# Mutating a minibinder against a bacterial PTS EIIA type-2 domain-containing protein

Target, a PTS EIIA type-2 domain-containing protein: MRGACLEMKLLEYLRPEHIVLDLEARDSAEVIQTLVRRIPELEAVADPAAVAEALLAREAAHTTALDNGVAVPHATVAGLDRPLLVVGVSRDGVRYGPAGLEPVQVFFLLLSPPERAALHIKLLARIARLVRRPGLVERLGGAASPEAVFRELERVDAQHV

Starting minibinder: MKEKEKEKLKKMIIKEAFDFVKNFYLDAYKDKNPDEKEIIEALNEVLFIIIFKFKVNELSDKDLDEIIDEVFKKYFKFVKEEKKKRKKKQ

Folding the sequences together gives this model.
């Protein structure tokens, strides 16, 4: 069945332990470092500090902060065999992007194998569509637990066409 | 959005993304063999910006998959043709 491949589901790449609730950070560097630390398996294939630097360099080139309180930090990581997704939630928001943008409350950090470039951008496109759903960002920002975040994402990820 | 309008949008996105990365390839690598990893990263960033800029809420996941696949198809065809042109006898 074309277009309904499980490989394209965001939840295929998100584990509950990769959900950071009540994220406290002052800026994009602290956000990115906190989220990268939630992927202990990353050390088997890459230096986490180098991955954080790649994410920061990408952010500096063009912010991934959107106009709705979401940011999508992303990079490719040599040695990965599949994408890894980390979700962070900050109830008060972080001044993540350039001055003048609203604080960011929800972070989708995506790391992908360089050999899977088309999948990488397809997953980013899924995130872009998902975060435009009415009320989703507010519900994620107000979630009481990582399990609540996971369930909400599972629900909306199953509904897309 | 009507089907005709959707197809026009999809074609426009494909054209803009491919034209950007084609020009990036030609401009950055006039005298060298291109670093394909760097060019693929540039393509991903162009597609990210276009997808978020156009607020493509009206497009389905299938539509976005087709756009992305077509851009990569055009890119790899272009690169293959450019490599043939740059192969020269001494």
């Amino acid at each position: 069945m074309r277009g309904a491949c499980l490989e394209m589901k965001l939840l295929e790449y998100l584990r509950p332990e990769h959900i950071v609730l009540d994220l406290e950070a002052r800026d994009s560097a602290e956000v990115i470092q906190t989220l990268v630390r939630r992927i202990p398996e990353l050390e088997a294939v890459a230096d986490p500090a180098a991955v954080a630097e790649a994410l920061l360099a990408r952010e500096a080139a063009h912010t991934t902060a959107l106009d709705n309180g979401v940011a999508v930090p992303h990079a490719t990581v040599a040695g990965l065999d599949r994408p890894l997704l980390v979700v962070g939630v900050s109830r008060d928001g972080v001044r993540y992007g350039p001055a003048g943008l609203e604080p960011v409350q929800v972070f989708f950090l995506l790391l992908s194998p360089p050999e899977r470039a088309a999948l990488h951008i397809k997953l980013l496109a899924r995130i872009a569509r998902l975060v435009r759903r009415p009320g989703l960002v507010e519900r994620l920002g107000g979630a009481a637990s990582p399990e609540a975040v996971f369930r909400e994402l599972e629900r909306v990820d199953a509904q897309h066409v | 959005m009507k089907e005709k309008e959707k197809e026009k949008l999809k074609k426009m996105i494909i054209k803009e993304a491919f034209d950007f990365v084609k020009n990036f390839y030609l401009d950055a690598y006039k005298d060298k063999n291109p670093d394909e990893k760097e060019i693929i990263e540039a393509l991903n960033e162009v597609l990210f910006i276009i997808i978020f800029k156009f607020k493509v809420n009206e497009l389905s996941d299938k539509d976005l998959d087709e756009i992305i696949d077509e851009v990569f198809k055009k890119y790899f065809k272009f690169v293959k043709e450019e490599k043939k042109k740059r192969k020269k006898k001494q």

Nothing here was measured; every structure and every effect on binding is a computed prediction.

## 1. Phe48→Leu

Phe48, in the binder's second helix, rested against the target's Thr64, Val72, His74 and Leu124. The Phe48→Leu substitution was predicted to reduce affinity sharply and was dropped. The variant could not be placed reliably on the target, probably because leucine covered less of this patch than the ring had.

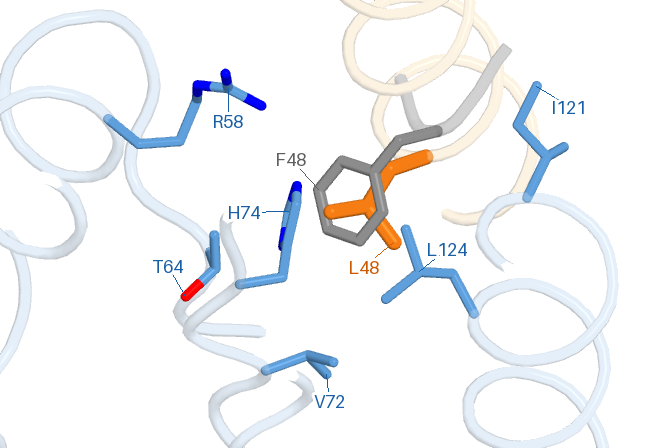
Phe48→Leu near Thr64, Val72, His74 and Leu124, with the old side chain gray, the new one orange and target residues blue. In every panel, a dashed line is a polar contact in that particular model; only those that persist from model to model count as bonds in the text.

## 2. Phe52→Glu and Asp61→Arg

Phe52, also in the second helix, touched the target's Leu66, Val72 and Ala128, while Asp61, in the third, formed salt bridges with the target's Arg126 and Arg129. In this variant, the modelled hold on the target was much weaker, and it was discarded. No dependable pose emerged. Either a charge in a nonpolar patch or an arginine facing arginines could have been responsible.

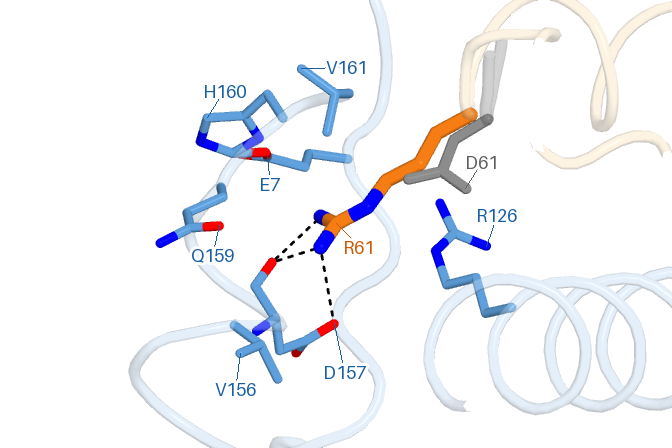
Asp61→Arg near the target's Arg126, Asp157 and Val161.

## 3. Leu59→Glu

Leu59, in the loop between those helices, hydrogen-bonded through its backbone to the target's Arg129. Scoring Leu59→Glu suggested far poorer binding, so leucine stayed. The binding geometry became uncertain, which the old contact did not explain, since glutamate has the same backbone.

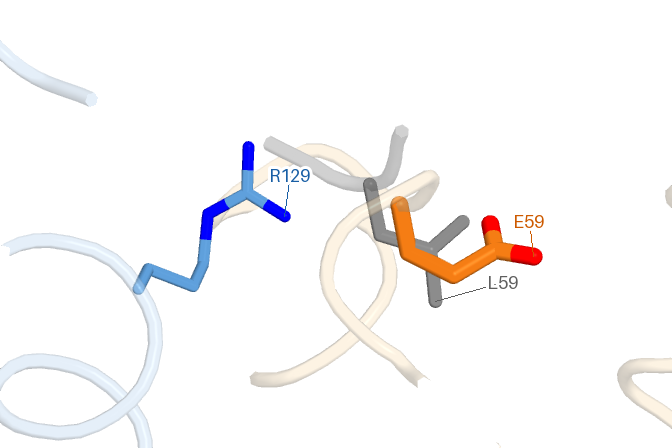
Leu59→Glu beside the target's Arg129.

## 4. Glu41→Phe and Phe48→Trp

Glu41, in the second helix, hydrogen-bonded to the target's Thr76, and Phe48 occupied the patch around the target's Val72 and His74. The double substitution greatly reduced predicted affinity and was rejected. It gave no trustworthy pose. Tryptophan may have been too bulky, though its effect could not be separated from that of Phe41.

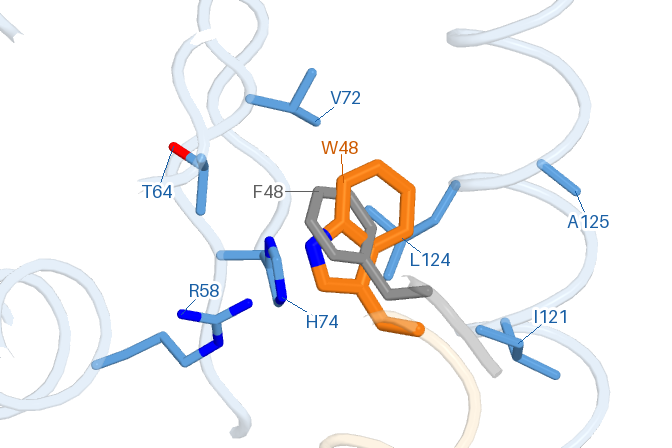
Phe48→Trp among the target's Thr64, Val72, His74 and Leu124.

## 5. Asp61→Asn

Asp61 paired its negative charge with the target's Arg126 and Arg129. In the Asp61→Asn variant, the computed hold on the target was stronger, and it became the working design. Asn61 lay against both arginines and hydrogen-bonded to Arg129. A neutral amide apparently suited this spot, although the contacts did not show why it beat the salt bridges.

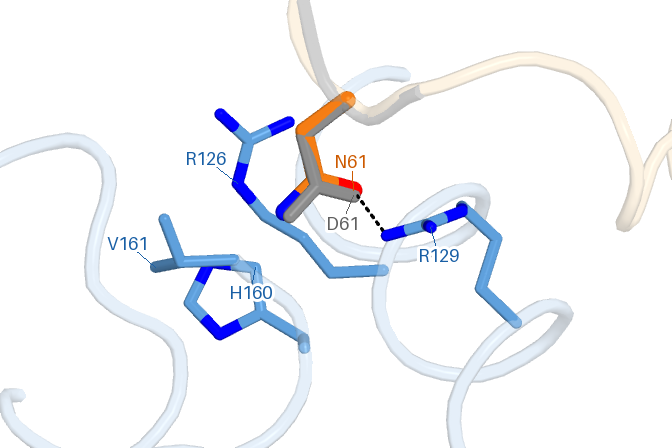
Asp61→Asn next to the target's Arg126 and Arg129.

## 6. Glu41→Met and Lys55→Asp

Glu41 still bonded to the target's Thr76, and the loop residue Lys55 only grazed the target's Arg132. Scoring the pair suggested better binding, and both mutations joined Asn61 in the working design.

Met41 made no lasting contact, and Asp55 merely brushed Arg132. Elsewhere, the binder's Asn44 gained a hydrogen bond to the backbone of the target's Ala117, Phe52 reached the target's Ile127, and Val56 met its Ala128. The binder's Ile68 and Phe72 let go of Ala118 and Ala117, respectively. Swapping a positive charge for a negative one near arginine plausibly helped, but neither mutation was tested alone.

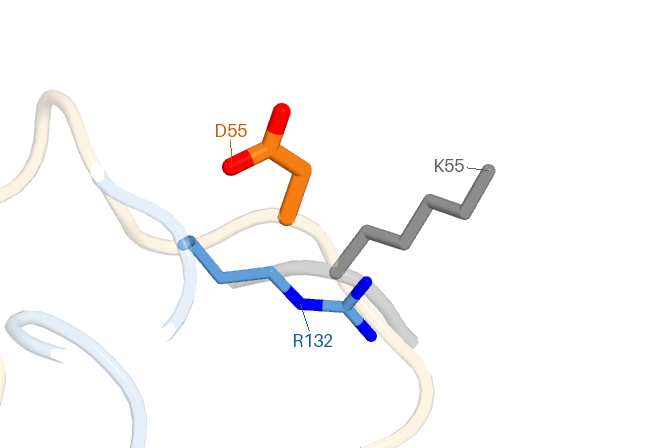
Lys55→Asp near the target's Arg132.

## 7. Glu45→Asp

Glu45, in the second helix, formed a salt bridge with the target's Arg58 and a hydrogen bond with its His74. The Glu45→Asp substitution was predicted to cut affinity steeply and was not kept. Asp45 retained the salt bridge but lost His74, while the binder's Asn44 and Phe52 also shed contacts. The shorter side chain probably could not reach both partners.

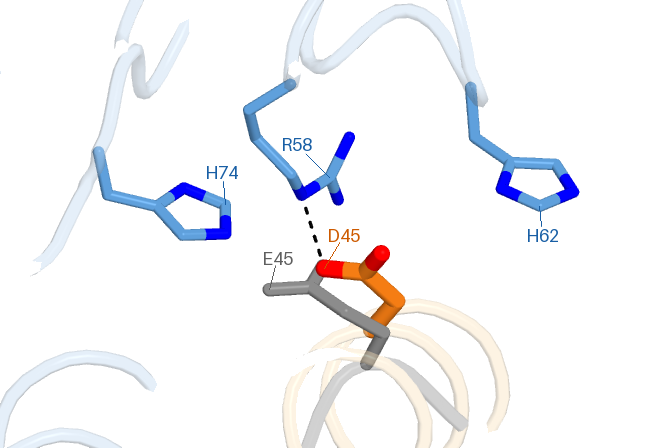
Glu45→Asp with the target's Arg58, His62 and His74.

## 8. Ile40→His and Lys53→Arg

Both residues sat in the second helix, Ile40 just skimming the target's Ala117 and Lys53 its Arg132. In this variant, the predicted hold was far weaker, and the working design stood. His40 settled against Ala117, while Arg53 remained marginal. The contacts that the binder's Asn44, Phe52 and Val56 had gained in variant 6 disappeared. Histidine may have crowded out Asn44, though Arg53 could also have contributed.

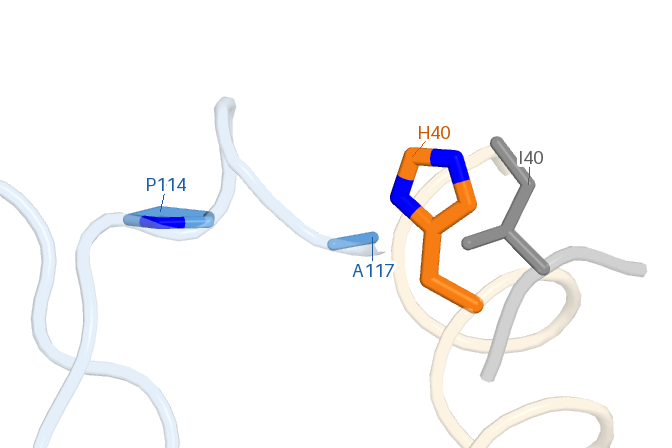
Ile40→His near the target's Pro114 and Ala117.

## 9. Leu47→Phe and Phe48→Lys

Leu47 leaned on the target's Ile121, and its neighbor Phe48 covered the target's Thr64, Val72, His74 and Leu124. Scoring the pair suggested much poorer binding, so both were dropped. Phe47 touched Ile121 and Leu124, but Lys48 left the patch for the target's His62, close to the like charge of Arg58. The binder's Glu45 also lost its bond to His74. Repulsion and lost ring packing seemed the likeliest causes.

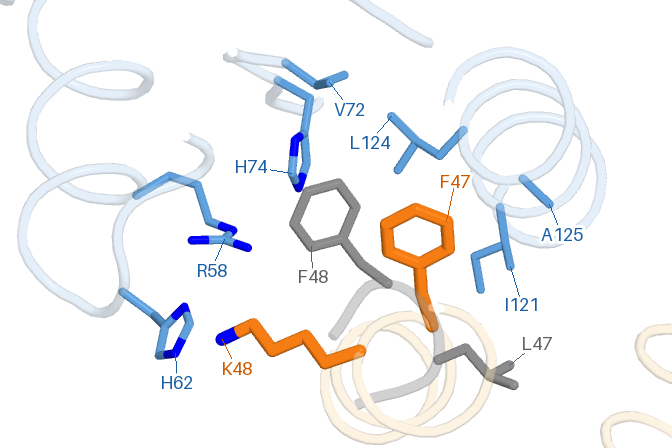
Leu47→Phe and Phe48→Lys near the target's Arg58, His62, Ile121 and Leu124.

## 10. Ile49→Leu and Phe72→Met

Ile49, in the second helix, was in faint contact with the target's His62, and Phe72, in the third, lay on the target's Ala118 and Ile121. The two substitutions lowered predicted affinity and were set aside. Leu49 sat more firmly on His62, and Met72 kept only Ala118. The binder's Asn44 lost its bond to Ala117, and Asn57 its packing on the target's Arg133. Removing the ring may have mattered, but the pairing left that open.

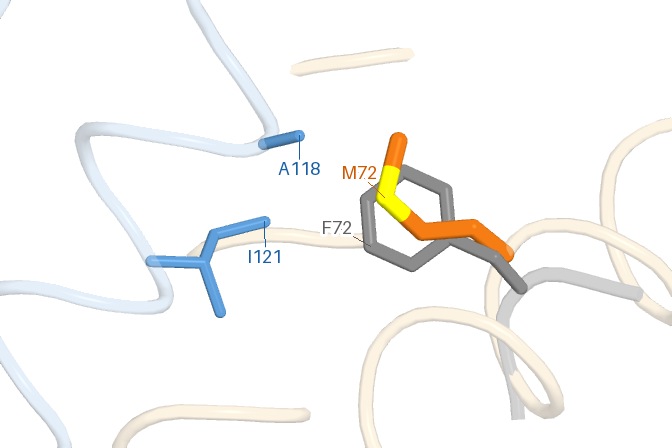
Phe72→Met beside the target's Ala118 and Ile121.

## 11. Phe72→Tyr

The binder's Phe72 again started against the target's Ala118 and Ile121. In the Phe72→Tyr variant, the modelled hold was stronger, and Tyr72 entered the working design. Like methionine, tyrosine touched only Ala118, so the contacts did not account for the gain. A ring with a polar tip may have suited a partly exposed position.

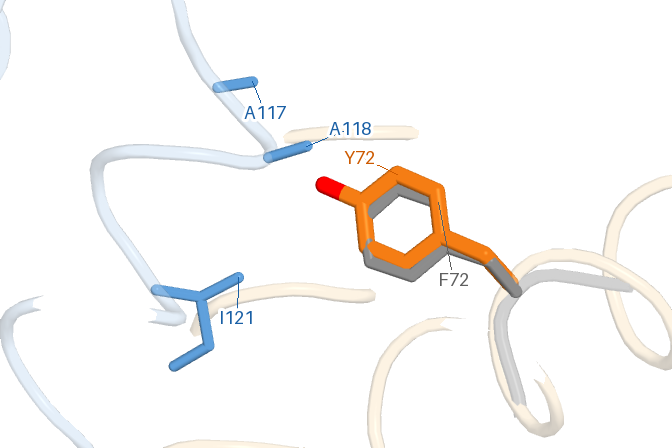
Phe72→Tyr near the target's Ala117, Ala118 and Ile121.

## 12. Asn44→Gln and Asp65→Gln

Asn44, in the second helix, bonded to the backbone of the target's Ala117 and touched its Ile121. Asp65, in the third, lay against the target's Lys122 and formed a salt bridge with its Arg126. Scoring the pair suggested far poorer binding, and neither was retained. The variant had no well-defined position on the target. The longer amide may have spoiled the hydrogen bond, or the missing charge may have been the problem.

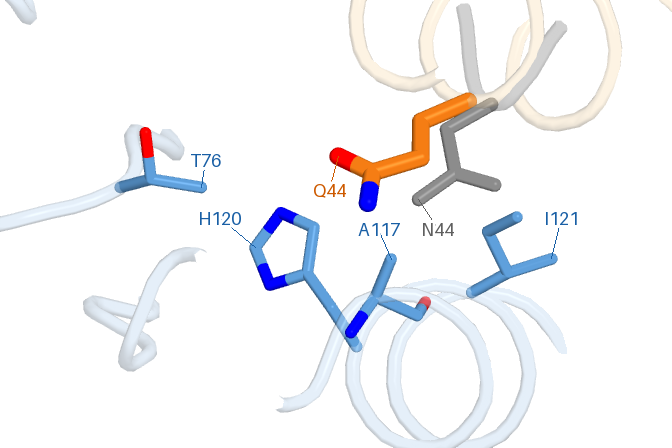
Asn44→Gln near the target's Thr76, Ala117, His120 and Ile121.

## 13. Leu59→Phe

Leu59 still met the target only through its backbone bond to Arg129. The Leu59→Phe substitution reduced computed affinity, so leucine remained. That bond survived, but the binder's Asn57 lost its contacts with the target's Arg132 and Arg133. Leucine's side chain perhaps helped shape the loop, which would also fit the glutamate result.

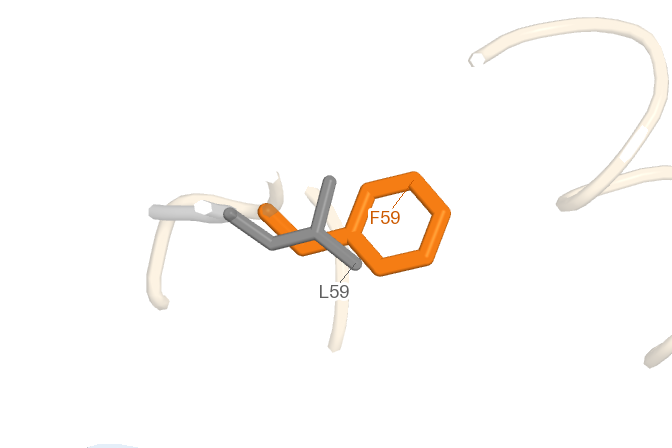
Leu59→Phe, with no target residue near enough to draw.

## 14. Phe48→Leu

This mutation was now made in the working design, where Phe48 still touched the target's Thr64, Val72, His74 and Leu124. The variant's predicted hold was weaker, though the drop was smaller than in variant 1, and Phe48 stayed. Leu48 kept His74 and Leu124 and added Ile121, but missed Thr64 and Val72. The binder's Ile49 and Phe52 lost contacts too, consistent with leucine underfilling the site.

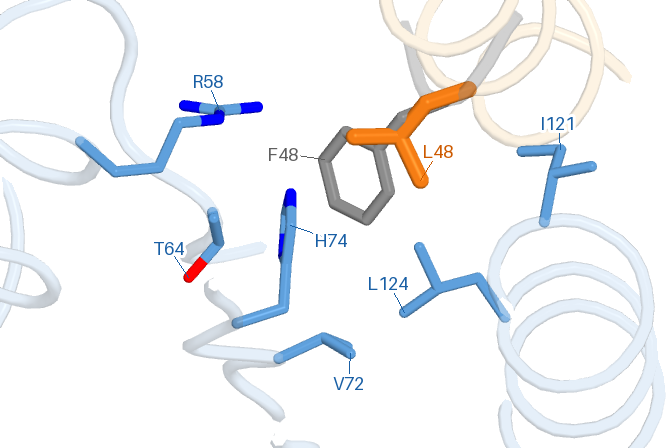
Phe48→Leu among the target's Thr64, Val72, His74, Ile121 and Leu124.

## 15. Glu45→Gln and Leu59→Ala

Glu45 linked the target's Arg58 and His74, and Leu59's backbone bonded to the target's Arg129. Scoring the pair suggested much poorer binding, and the working design was left unchanged. Gln45 only glanced off the target's Arg58 and Ala61. Ala59 kept the backbone bond, but the binder's Val56 and Asn57 lost packing. A lost salt bridge and a looser loop were both plausible causes.

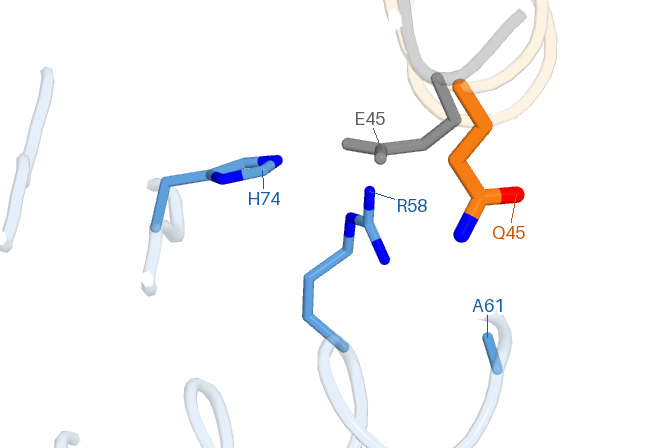
Glu45→Gln near the target's Arg58, Ala61 and His74.

## 16. Asp69→Glu

Asp69, in the third helix, formed a salt bridge with the target's Lys122. The Asp69→Glu substitution was predicted to be about neutral for affinity and was not carried forward. Glu69 kept the bridge and added some packing against Lys122, whose flexible side chain presumably accommodated either length.

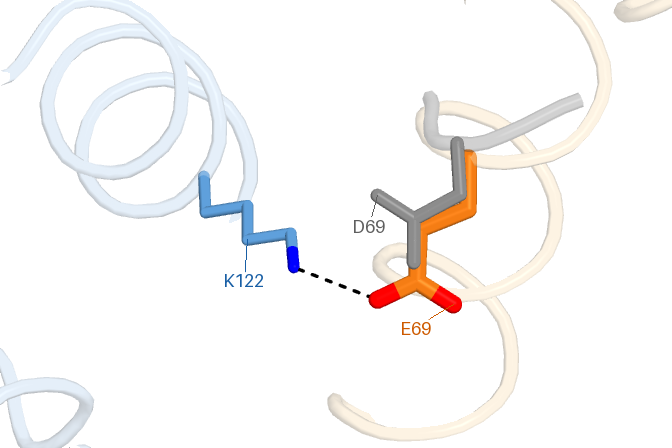
Asp69→Glu beside the target's Lys122.

## 17. Ile40→Ser and Ile51→Asp

In the second helix, Ile40 scarcely reached the target's Ala117, while Ile51 rested on its Ala125. In this variant, the computed hold was far weaker, and it was rejected. No convincing complex was obtained. Burying a carboxylate against a nonpolar helix face was the likelier cause, although Ser40 could not be ruled out.

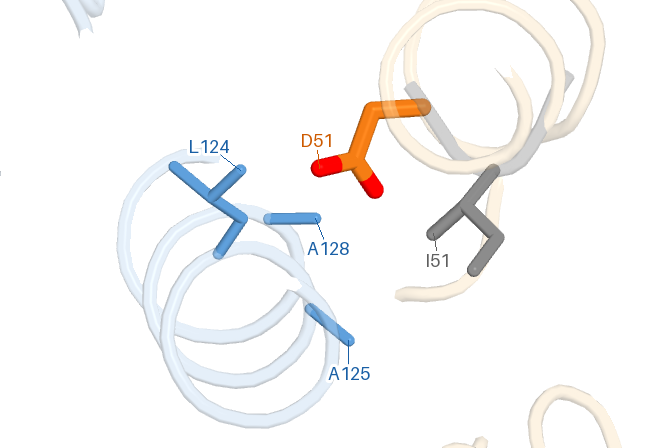
Ile51→Asp, overlaid on the earlier design's pose, near the target's Leu124, Ala125 and Ala128.

## The final design and what the predictions favored

The best design was variant 11, carrying Glu41→Met, Lys55→Asp, Asp61→Asn and Phe72→Tyr. It was predicted to bind far better than the starting design, with a confidently modelled interface.

Final sequence: MKEKEKEKLKKMIIKEAFDFVKNFYLDAYKDKNPDEKEIIMALNEVLFIIIFKFDVNELSNKDLDEIIDEVYKKYFKFVKEEKKKRKKKQ

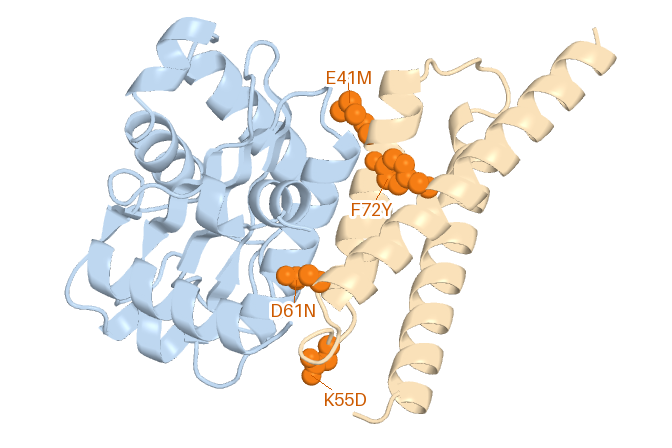
The final complex, with the target pale blue, the binder pale orange and the side chains that differ from the start as orange spheres.

The predictions favored a nonpolar core on the binder. Phe48 covered the target's Thr64, Val72, His74 and Leu124, and Phe52 spanned Leu66, Val72, Leu124, Ile127 and Ala128. The binder's Leu47, Ile51, Leu64 and Ile68 lined the target helix around Ile121 and Ala125.

Around that core, they favored specific polar side chains. Binder position 45 did best with glutamate, able to reach both Arg58 and His74, while Asn44 bonded to the Ala117 backbone. Asp65 and either acid at 69 matched the target's Arg126 and Lys122. Even so, neutral asparagine beat aspartate at 61, and tyrosine beat phenylalanine at 72. Asp55 and Met41 were supported only as a pair.

The changes to avoid, by these predictions, were replacing Phe48, shortening Glu45, and swapping Leu59, which seemed to hold the binder's loop against the target's Arg129, Arg132 and Arg133. Charges at core positions 48, 51 and 52 also looked risky, though each was tried only alongside another mutation.